# Substitutions in a minibinder against an acyl dehydratase

The target, an acyl dehydratase from Actinomycetes: MSHESDFLVVTQEHLDGFAEISGDDNPIHVDAEYAATTPFRLPVAHGMFLFSLVRARVRRHWPDARLVEQRLMFPAPTPVGARIRVVLEERPAKPGELALATRVVHEDGTVGLTGECRMWIDPGHRAEEAT

The starting binder, 94 residues long: DDLEDYLKSLKEVKKELEKGEGKKEFKINIKIEENEDGLTKHITISSDNLSEEKKDLYIIQVYKLIRKESDDPLIGEELIIEFLKEKQLKKLKK

Structure prediction before any mutation:
């Protein structure tokens, strides 16, 4: 089963707000003059901002799921202006567990986040979602 | 929107933690492993009594601390590693 969000355009306001929440104000995320001197030319999203998109989307589909384990990589930068979506793919899991492949993908197919998570849910919920 | 509601929840949890409200026992472990595909952040949570938003905020904050305390300011950000690899490849051009 695959679950895809609508596209979101990454804004500087998103990154400034996340810098405040996280406390991570590295200039690559929040300083446009600094970013202009890099090969990226624009501020880039925190990896953990992309994680937050994944978590918000998981909460939407499985509000009762409880995170036990997450694996994450951030393969490519996500600059301001990028159009991105969350992609969640269900994986085989034990009864009472939910396992997802988690990705944040640019409109052009570039991968900004890839990972896997395991969560606890009630054993009967998967069967109901499949029908 | 789901993101706005979620981020608002994280802000409220952060405010509670700064005041010392809702202290609870828990374990969050973040291990960063270098492998052939890059730097994998392996996060495990051992707590039955944290809200999911508290777990997420703690993960985010622990990850930030790992980045700031590292001798390598680029740890945990593959985009920076990929940039350095491209810079190295330019140096190796014939």
């Amino acid at each position: 089963m695959s679950h895809e969000s609508d596209f979101l355009v990454v804004t500087q306001e998103h990154l400034d707000g996340f810098a405040e929440i996280s406390g991570d104000d590295n200039p690559i995320h929040v300083d446009a003059e600094y970013a202009a001197t890099t090969p990226f030319r624009l501020p880039v999203a925190h990896g953990m901002f992309l994680f937050s998109l994944v978590r918000a989307r998981v909460r939407r589909h499985w509000p009762d799921a409880r995170l036990v384990e997450q694996r994450l990589m951030f393969p490519a930068p996500t600059p301001v202006g990028a159009r991105i979506r969350v992609v969640l793919e269900e994986r085989p899991a034990k009864p009472g567990e939910l396992a997802l492949a988690t990705r944040v993908v640019h409109e052009d197919g570039t991968v900004g986040l890839t990972g896997e998570c395991r969560m606890w849910i009630d054993p009967g919920h998967r069967a109901e979602e499949a029908t | 929107d789901d993101l706005e509601d979620y981020l608002k929840s994280l802000k409220e949890v952060k405010k509670e933690l700064e005041k010392g409200e809702g202290k609870k026992e828990f374990k969050i472990n973040i291990k960063i492993e270098e492998n052939e595909d890059g730097l994998t952040k392996h996060i495990t949570i051992s707590s039955d009594n944290l809200s999911e938003e508290k777990k997420d905020l703690y993960i985010i904050q622990v990850y930030k601390l790992i980045r700031k305390e590292s001798d390598d300011p680029l740890i945990g950000e593959e985009l920076i590693i990929e940039f350095l690899k491209e810079k190295q490849l330019k140096k190796l051009k014939k």

The site combined a hydrophobic helical face (target Phe18, Ile21, Met48, Phe51), a basic rim (Arg55, Arg59, Arg60) and an exposed strand edge (Val68 to Leu72). The binder began with its first and third helices against the face and rim, and its second strand paired with the edge.

All structures here were modeled, and every binding outcome is a prediction rather than a measurement. Each variant was built on the best design so far, called the working design.

## Lys41Ile and Ile45Val

This variant tied with the working design on predicted affinity. Ile41 lost packing on target Leu72, and Val45 on target Leu67 and Val68. Both kept their backbone hydrogen bonds, suggesting that strand pairing mattered more than these side chains.

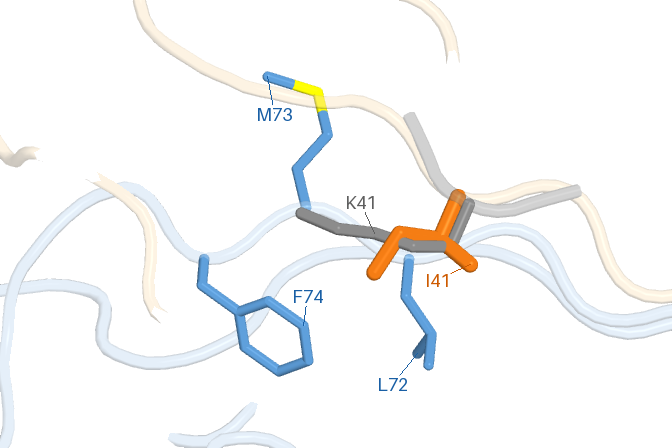
Lys41Ile beside target Leu72, Met73 and Phe74, with the old side chain gray, the new one orange and the target blue. Each close-up shows one of several predicted models, with close polar atoms joined by dashes; some don't hold up in repeat predictions, and the text doesn't count them.

## Leu10Phe and Lys55Arg

The predicted verdict was reduced binding. Phe10 still packed on target Ile21. Arg55 kept the hydrogen bond to target Leu67 but now packed against target Arg66, possibly worsening an existing repulsion. Binder Lys14 also lost its bond to the target's Ile21 backbone.

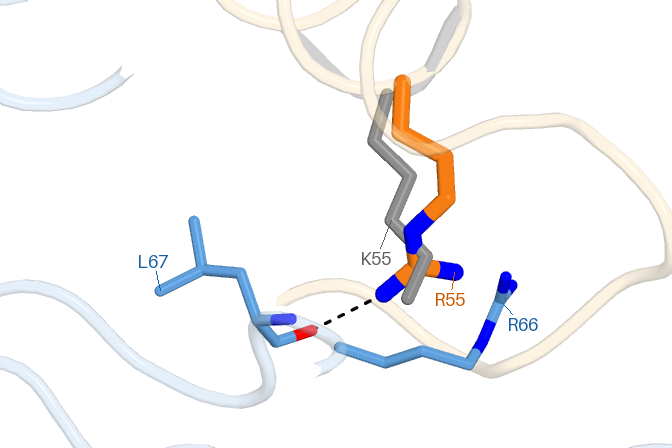
Lys55Arg beside target Arg66 and Leu67.

## Ile45Val and Glu82Gln

No effect on affinity was expected. The shorter Val45 again gave up packing while staying paired with target Val68. Binder position 82 made no steady contact with or without its charge.

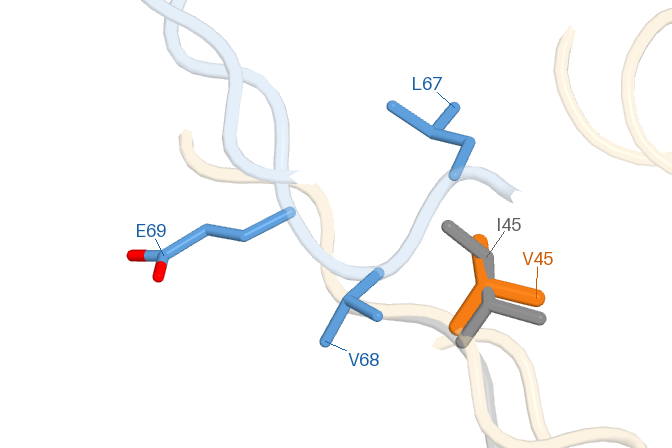
Ile45Val beside target Leu67, Val68 and Glu69.

## Lys14Arg and Leu39Gln

The predicted affinity exceeded that of the working design, and both substitutions were carried forward. Arg14, like the lysine, packed on target Ile21 and hydrogen-bonded to the Glu20 and Ile21 backbone. In a loop, Gln39 lost the leucine's faint contact with target Leu72 and Met73.

These local changes explained little, but the binder also shifted. Its Leu7 reached target Phe18, its Gln61 bonded to target Ser22, and its third strand replaced the second along the target's edge.

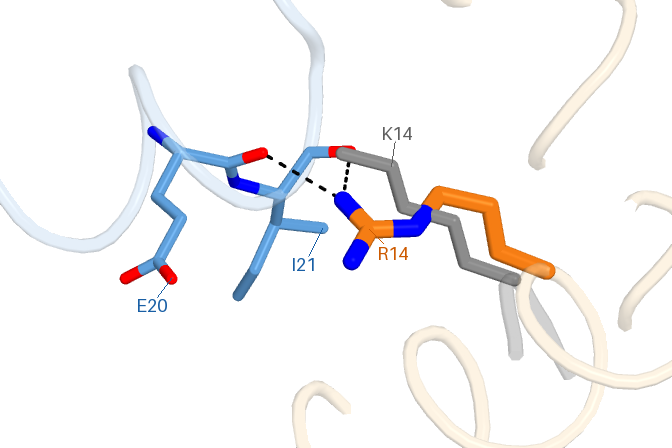
Lys14Arg beside target Glu20 and Ile21.

## Leu3Tyr and Arg14Tyr

The target was predicted to be bound about as well as before. Tyr3 added packing on target Ala56 and a hydrogen bond to Ser52, whereas Tyr14 lost the arginine's bonds to the target backbone. Gain and loss may have canceled.

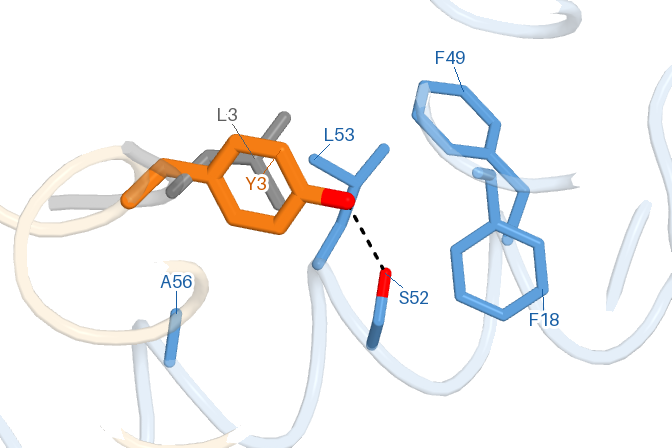
Leu3Tyr beside target Phe49, Ser52, Leu53 and Ala56.

## Glu77Asp and Ile81Thr

The model made this a looser binder. Position 77 only grazed the target in either form, but Thr81 lost the backbone pairing with target Gln70. The binder moved, and its Lys41 replaced Leu79 opposite target Leu72. Threonine has the same backbone groups as isoleucine, so any effect on pairing was probably indirect.

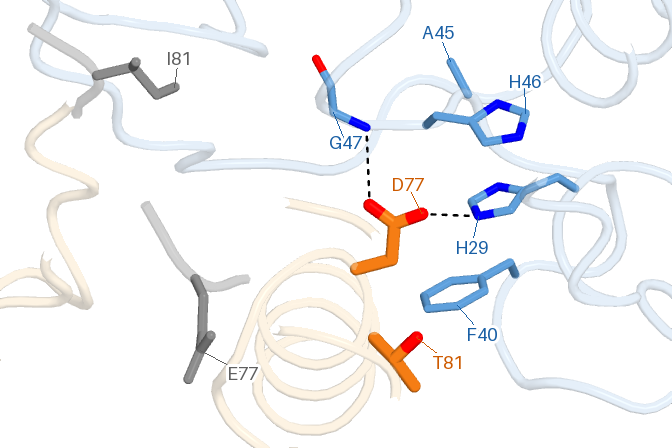
Ile81Thr and Glu77Asp near target His29, Phe40 and Gly47, with the old binder laid onto the new pose.

## Pro73Arg and Leu79Glu

This variant lost to the working design on predicted affinity. Binder position 73 made no steady contact either way. Glu79 lost the pairing with target Leu72, and the second strand returned to the edge. A charge replacing leucine, or the loss of a loop-stiffening proline, could have unsettled the third strand.

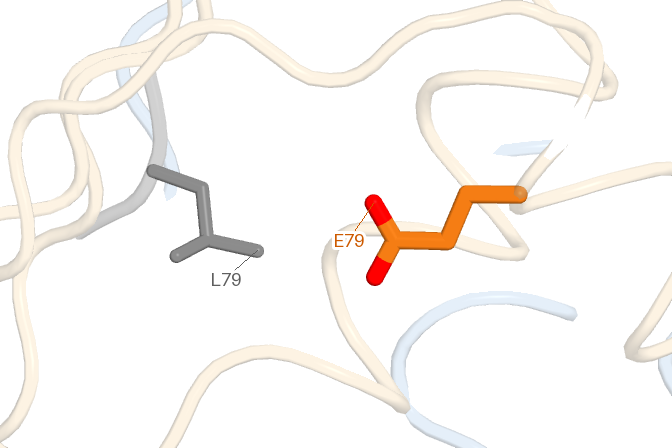
Leu79Glu, with the old binder laid onto the new pose and no target residue near enough to draw.

## Ile45Val and Ile81Tyr

The modeled verdict was weaker binding. Tyr81 lost the pairing with target Gln70, while position 45, out of contact in the working design, paired with target Val68 again. Neither threonine nor tyrosine had preserved the third strand's pairing, hinting that isoleucine suited position 81, though neither was tried alone.

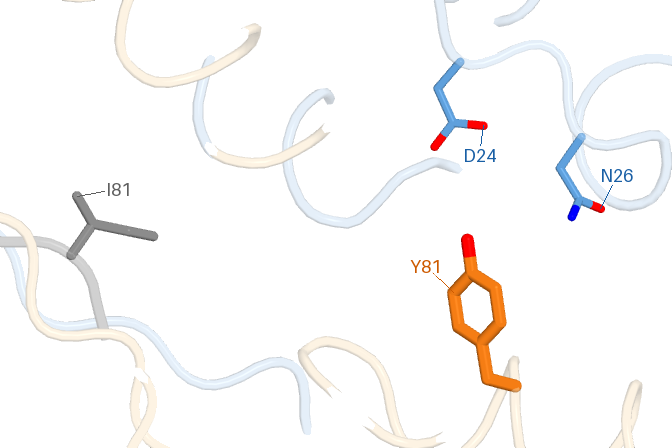
Ile81Tyr near target Asp24 and Asn26, with the old binder laid onto the new pose.

## Lys11Trp and Arg67Gln

The expected effect on affinity was negligible. Trp11 extended the lysine's packing from target Ile21 to Glu20. Gln67 gave up a salt bridge to target Asp24 and a hydrogen bond to His29, which were either dispensable or offset by the tryptophan.

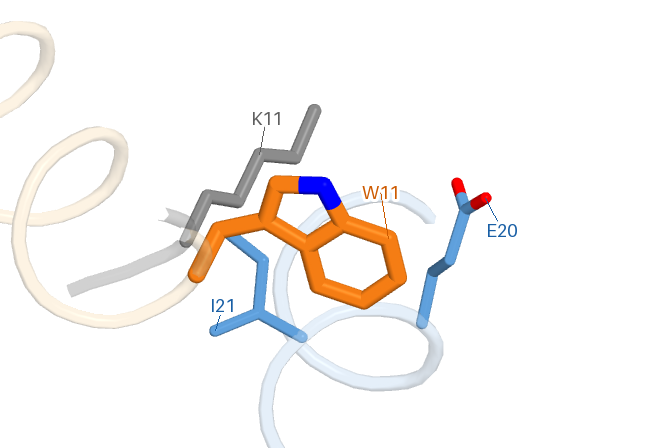
Lys11Trp beside target Glu20 and Ile21.

## Ile60Val and Arg67Gln

The predicted affinity trailed that of the working design. Gln67 lost the same polar contacts, and Val60 still touched target Phe18, Ser22 and Met48. Since Gln67 had just been tolerated, valine may have underfilled this largely hydrophobic patch, unless Trp11 had masked a cost.

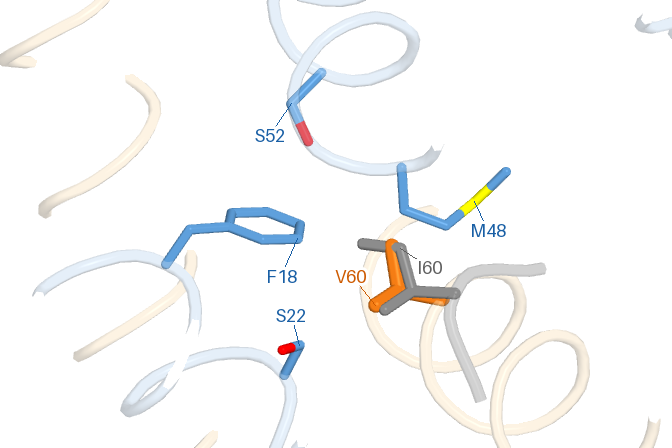
Ile60Val beside target Phe18, Ser22, Met48 and Ser52.

## Asp56Thr and Glu78Gln

The target was predicted to be bound far less well. Thr56 reduced a salt bridge with target Arg55 to a hydrogen bond and lost packing on Phe51. Gln78 lost its salt bridge to target Arg71, and the third strand slipped from the edge. Two acids facing arginines went together, so their shares of the loss could not be separated.

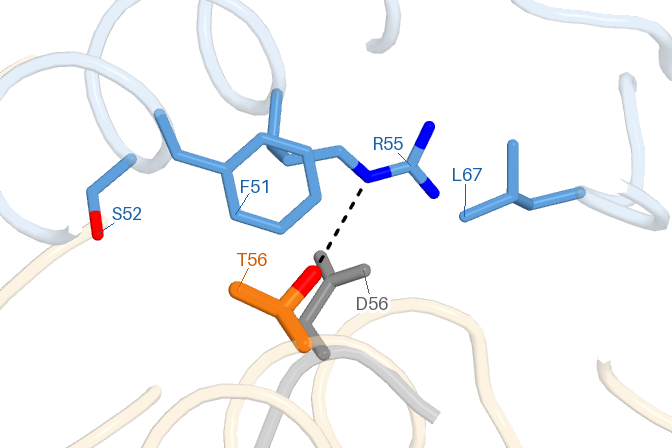
Asp56Thr beside target Phe51, Ser52, Arg55 and Leu67.

## Glu52Phe and Leu74Thr

This variant was modeled as a tighter binder and became the working design. Phe52 traded a salt bridge to target Arg55 and a hydrogen bond to Leu67 for packing on Arg55, Val58 and Arg59. Arginine's hydrocarbon stem and flat head can both support an aromatic ring.

Where the leucine had grazed target Phe74, Thr74 packed on target Pro75, Ala76 and Pro77. Nearby, binder Asp71 and Pro73 gained contacts with target Tyr34 and Val44, respectively. Either substitution could have supplied the benefit.

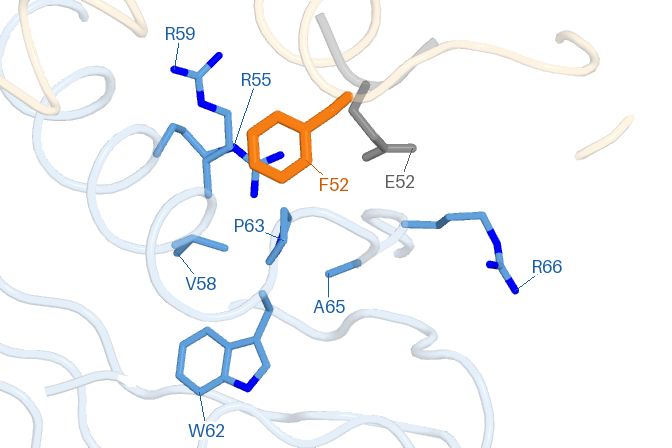
Glu52Phe beside target Arg55, Val58 and Arg59.

## Ile75Leu and Glu78Gln

This variant lost heavily on predicted affinity. Leu75 lost the backbone bond to target Phe74, Gln78 lost its contacts with target Arg71 and Met73, and the binder shifted. Both variants containing Glu78Gln had now fallen steeply, implicating that salt bridge without isolating it.

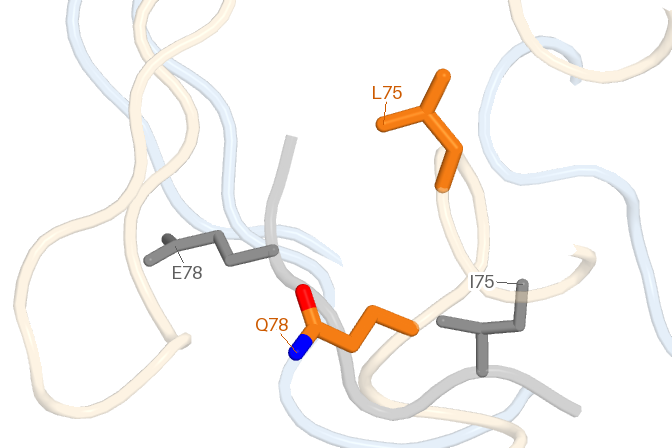
Glu78Gln and Ile75Leu, with the old binder laid onto the new pose and no target residue near enough to draw.

## Phe52Glu and Lys64Phe

The predicted verdict was sharply reduced binding. Glu52 recovered its salt bridge to target Arg55 but left Val58 and Arg59. Phe64 packed on target Gly23 and Asp24, but its ring could not replace the lysine's hydrogen bond to the Ser22 backbone. The binder shifted, and its Asp56 and Ile59 lost packing on the target's hydrophobic face.

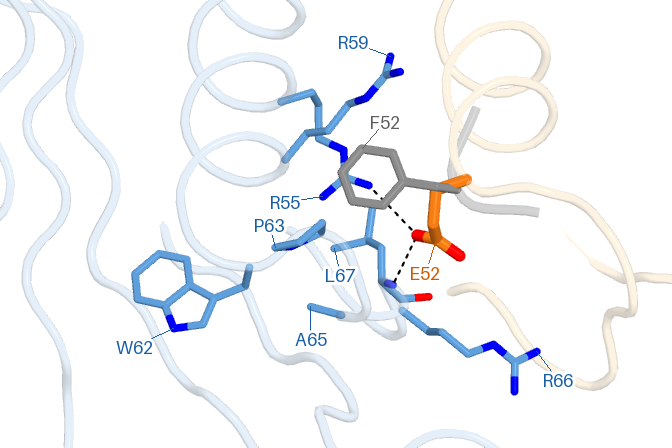
Phe52Glu beside target Arg55, Arg59, Arg66 and Leu67.

## Arg14Lys and Ile75Val

Essentially no change in affinity was expected. Lys14 reproduced the arginine's contacts with target Glu20 and Ile21, so either base seemed adequate. Val75 lost the backbone bond to target Phe74 at little apparent cost, further pointing to Glu78Gln in the earlier loss with Ile75Leu.

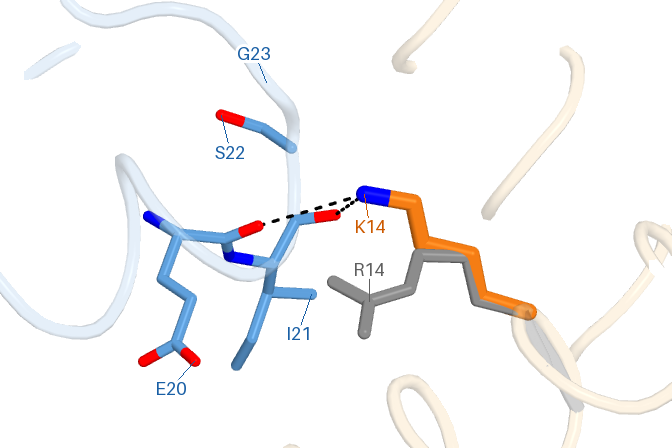
Arg14Lys beside target Glu20, Ile21 and Ser22.

## Lys11Leu and Phe52Lys

The computed affinity fell below the working design's. Leu11 lost a salt bridge that the lysine had by now formed with target Glu20. Lys52 exchanged the ring's packing for a hydrogen bond to the target's Pro63 backbone, placing a positive charge near the basic rim. Both replacements of Phe52 had accompanied losses, consistent with the ring being useful.

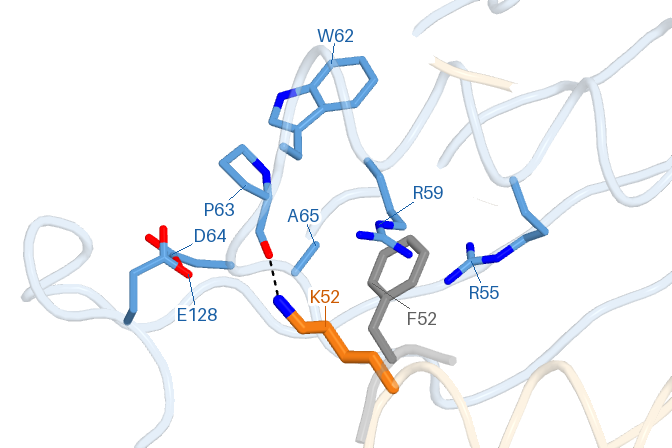
Phe52Lys beside target Arg55, Arg59 and Pro63.

## Leu3Gln and Glu69Asp

The target was predicted to be bound as well as by the working design. Gln3 kept packing on target Leu53 and traded Phe49 for a hydrogen bond to Ser52, apparently an even exchange. Binder position 69, in a loop, made no steady contact as either acid.

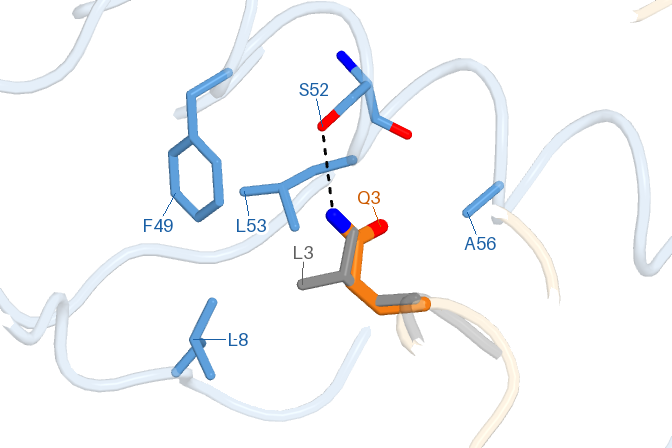
Leu3Gln beside target Phe49, Ser52 and Leu53.

## The final design

The best design carried Lys14Arg, Leu39Gln, Glu52Phe and Leu74Thr. It was predicted to bind far better than the starting binder, with a confidently modeled interface.

Its sequence: DDLEDYLKSLKEVRKELEKGEGKKEFKINIKIEENEDGQTKHITISSDNLSFEKKDLYIIQVYKLIRKESDDPTIGEELIIEFLKEKQLKKLKK

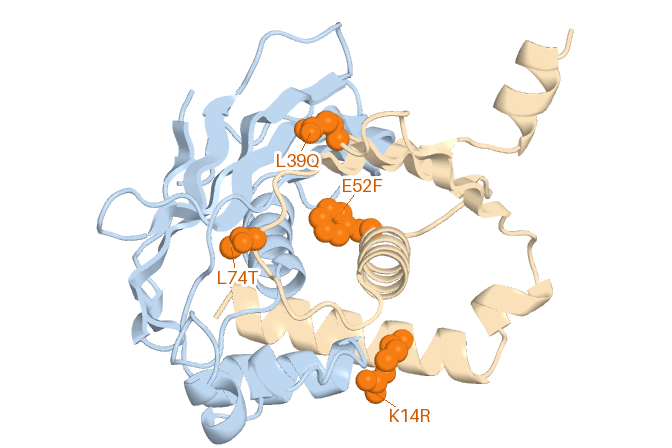
The final complex, with the target pale blue, the binder pale orange and the side chains that differ from the start as orange spheres.

## What the target wants from a binder

The predictions favored hydrophobic side chains on the helical face, with binder Leu7, Ile59 and Ile60 covering target Phe18, Ile21, Met48 and Phe51. At the basic rim, they favored phenylalanine at binder position 52 beside an acid, Asp56, bridging to target Arg55. Lysine or arginine at binder position 14, and lysine at 64, supplied hydrogen bonds to the target backbone from Glu20 to Ser22.

Along the strand edge, the favored arrangement paired binder Leu79, Ile81 and Phe83 with target Leu72, Gln70 and Val68. Binder Glu78 bridged to target Arg71, and Thr74 rested on the adjoining loop. Binder position 3 tolerated varied side chains.

Because substitutions came in pairs, the cautions are inferences. The predictions argued against neutralizing binder Glu78 or Asp56, shrinking Ile60, putting a charge at 52 or 79, replacing Ile81 or Lys64, and pressing a larger base against target Arg66.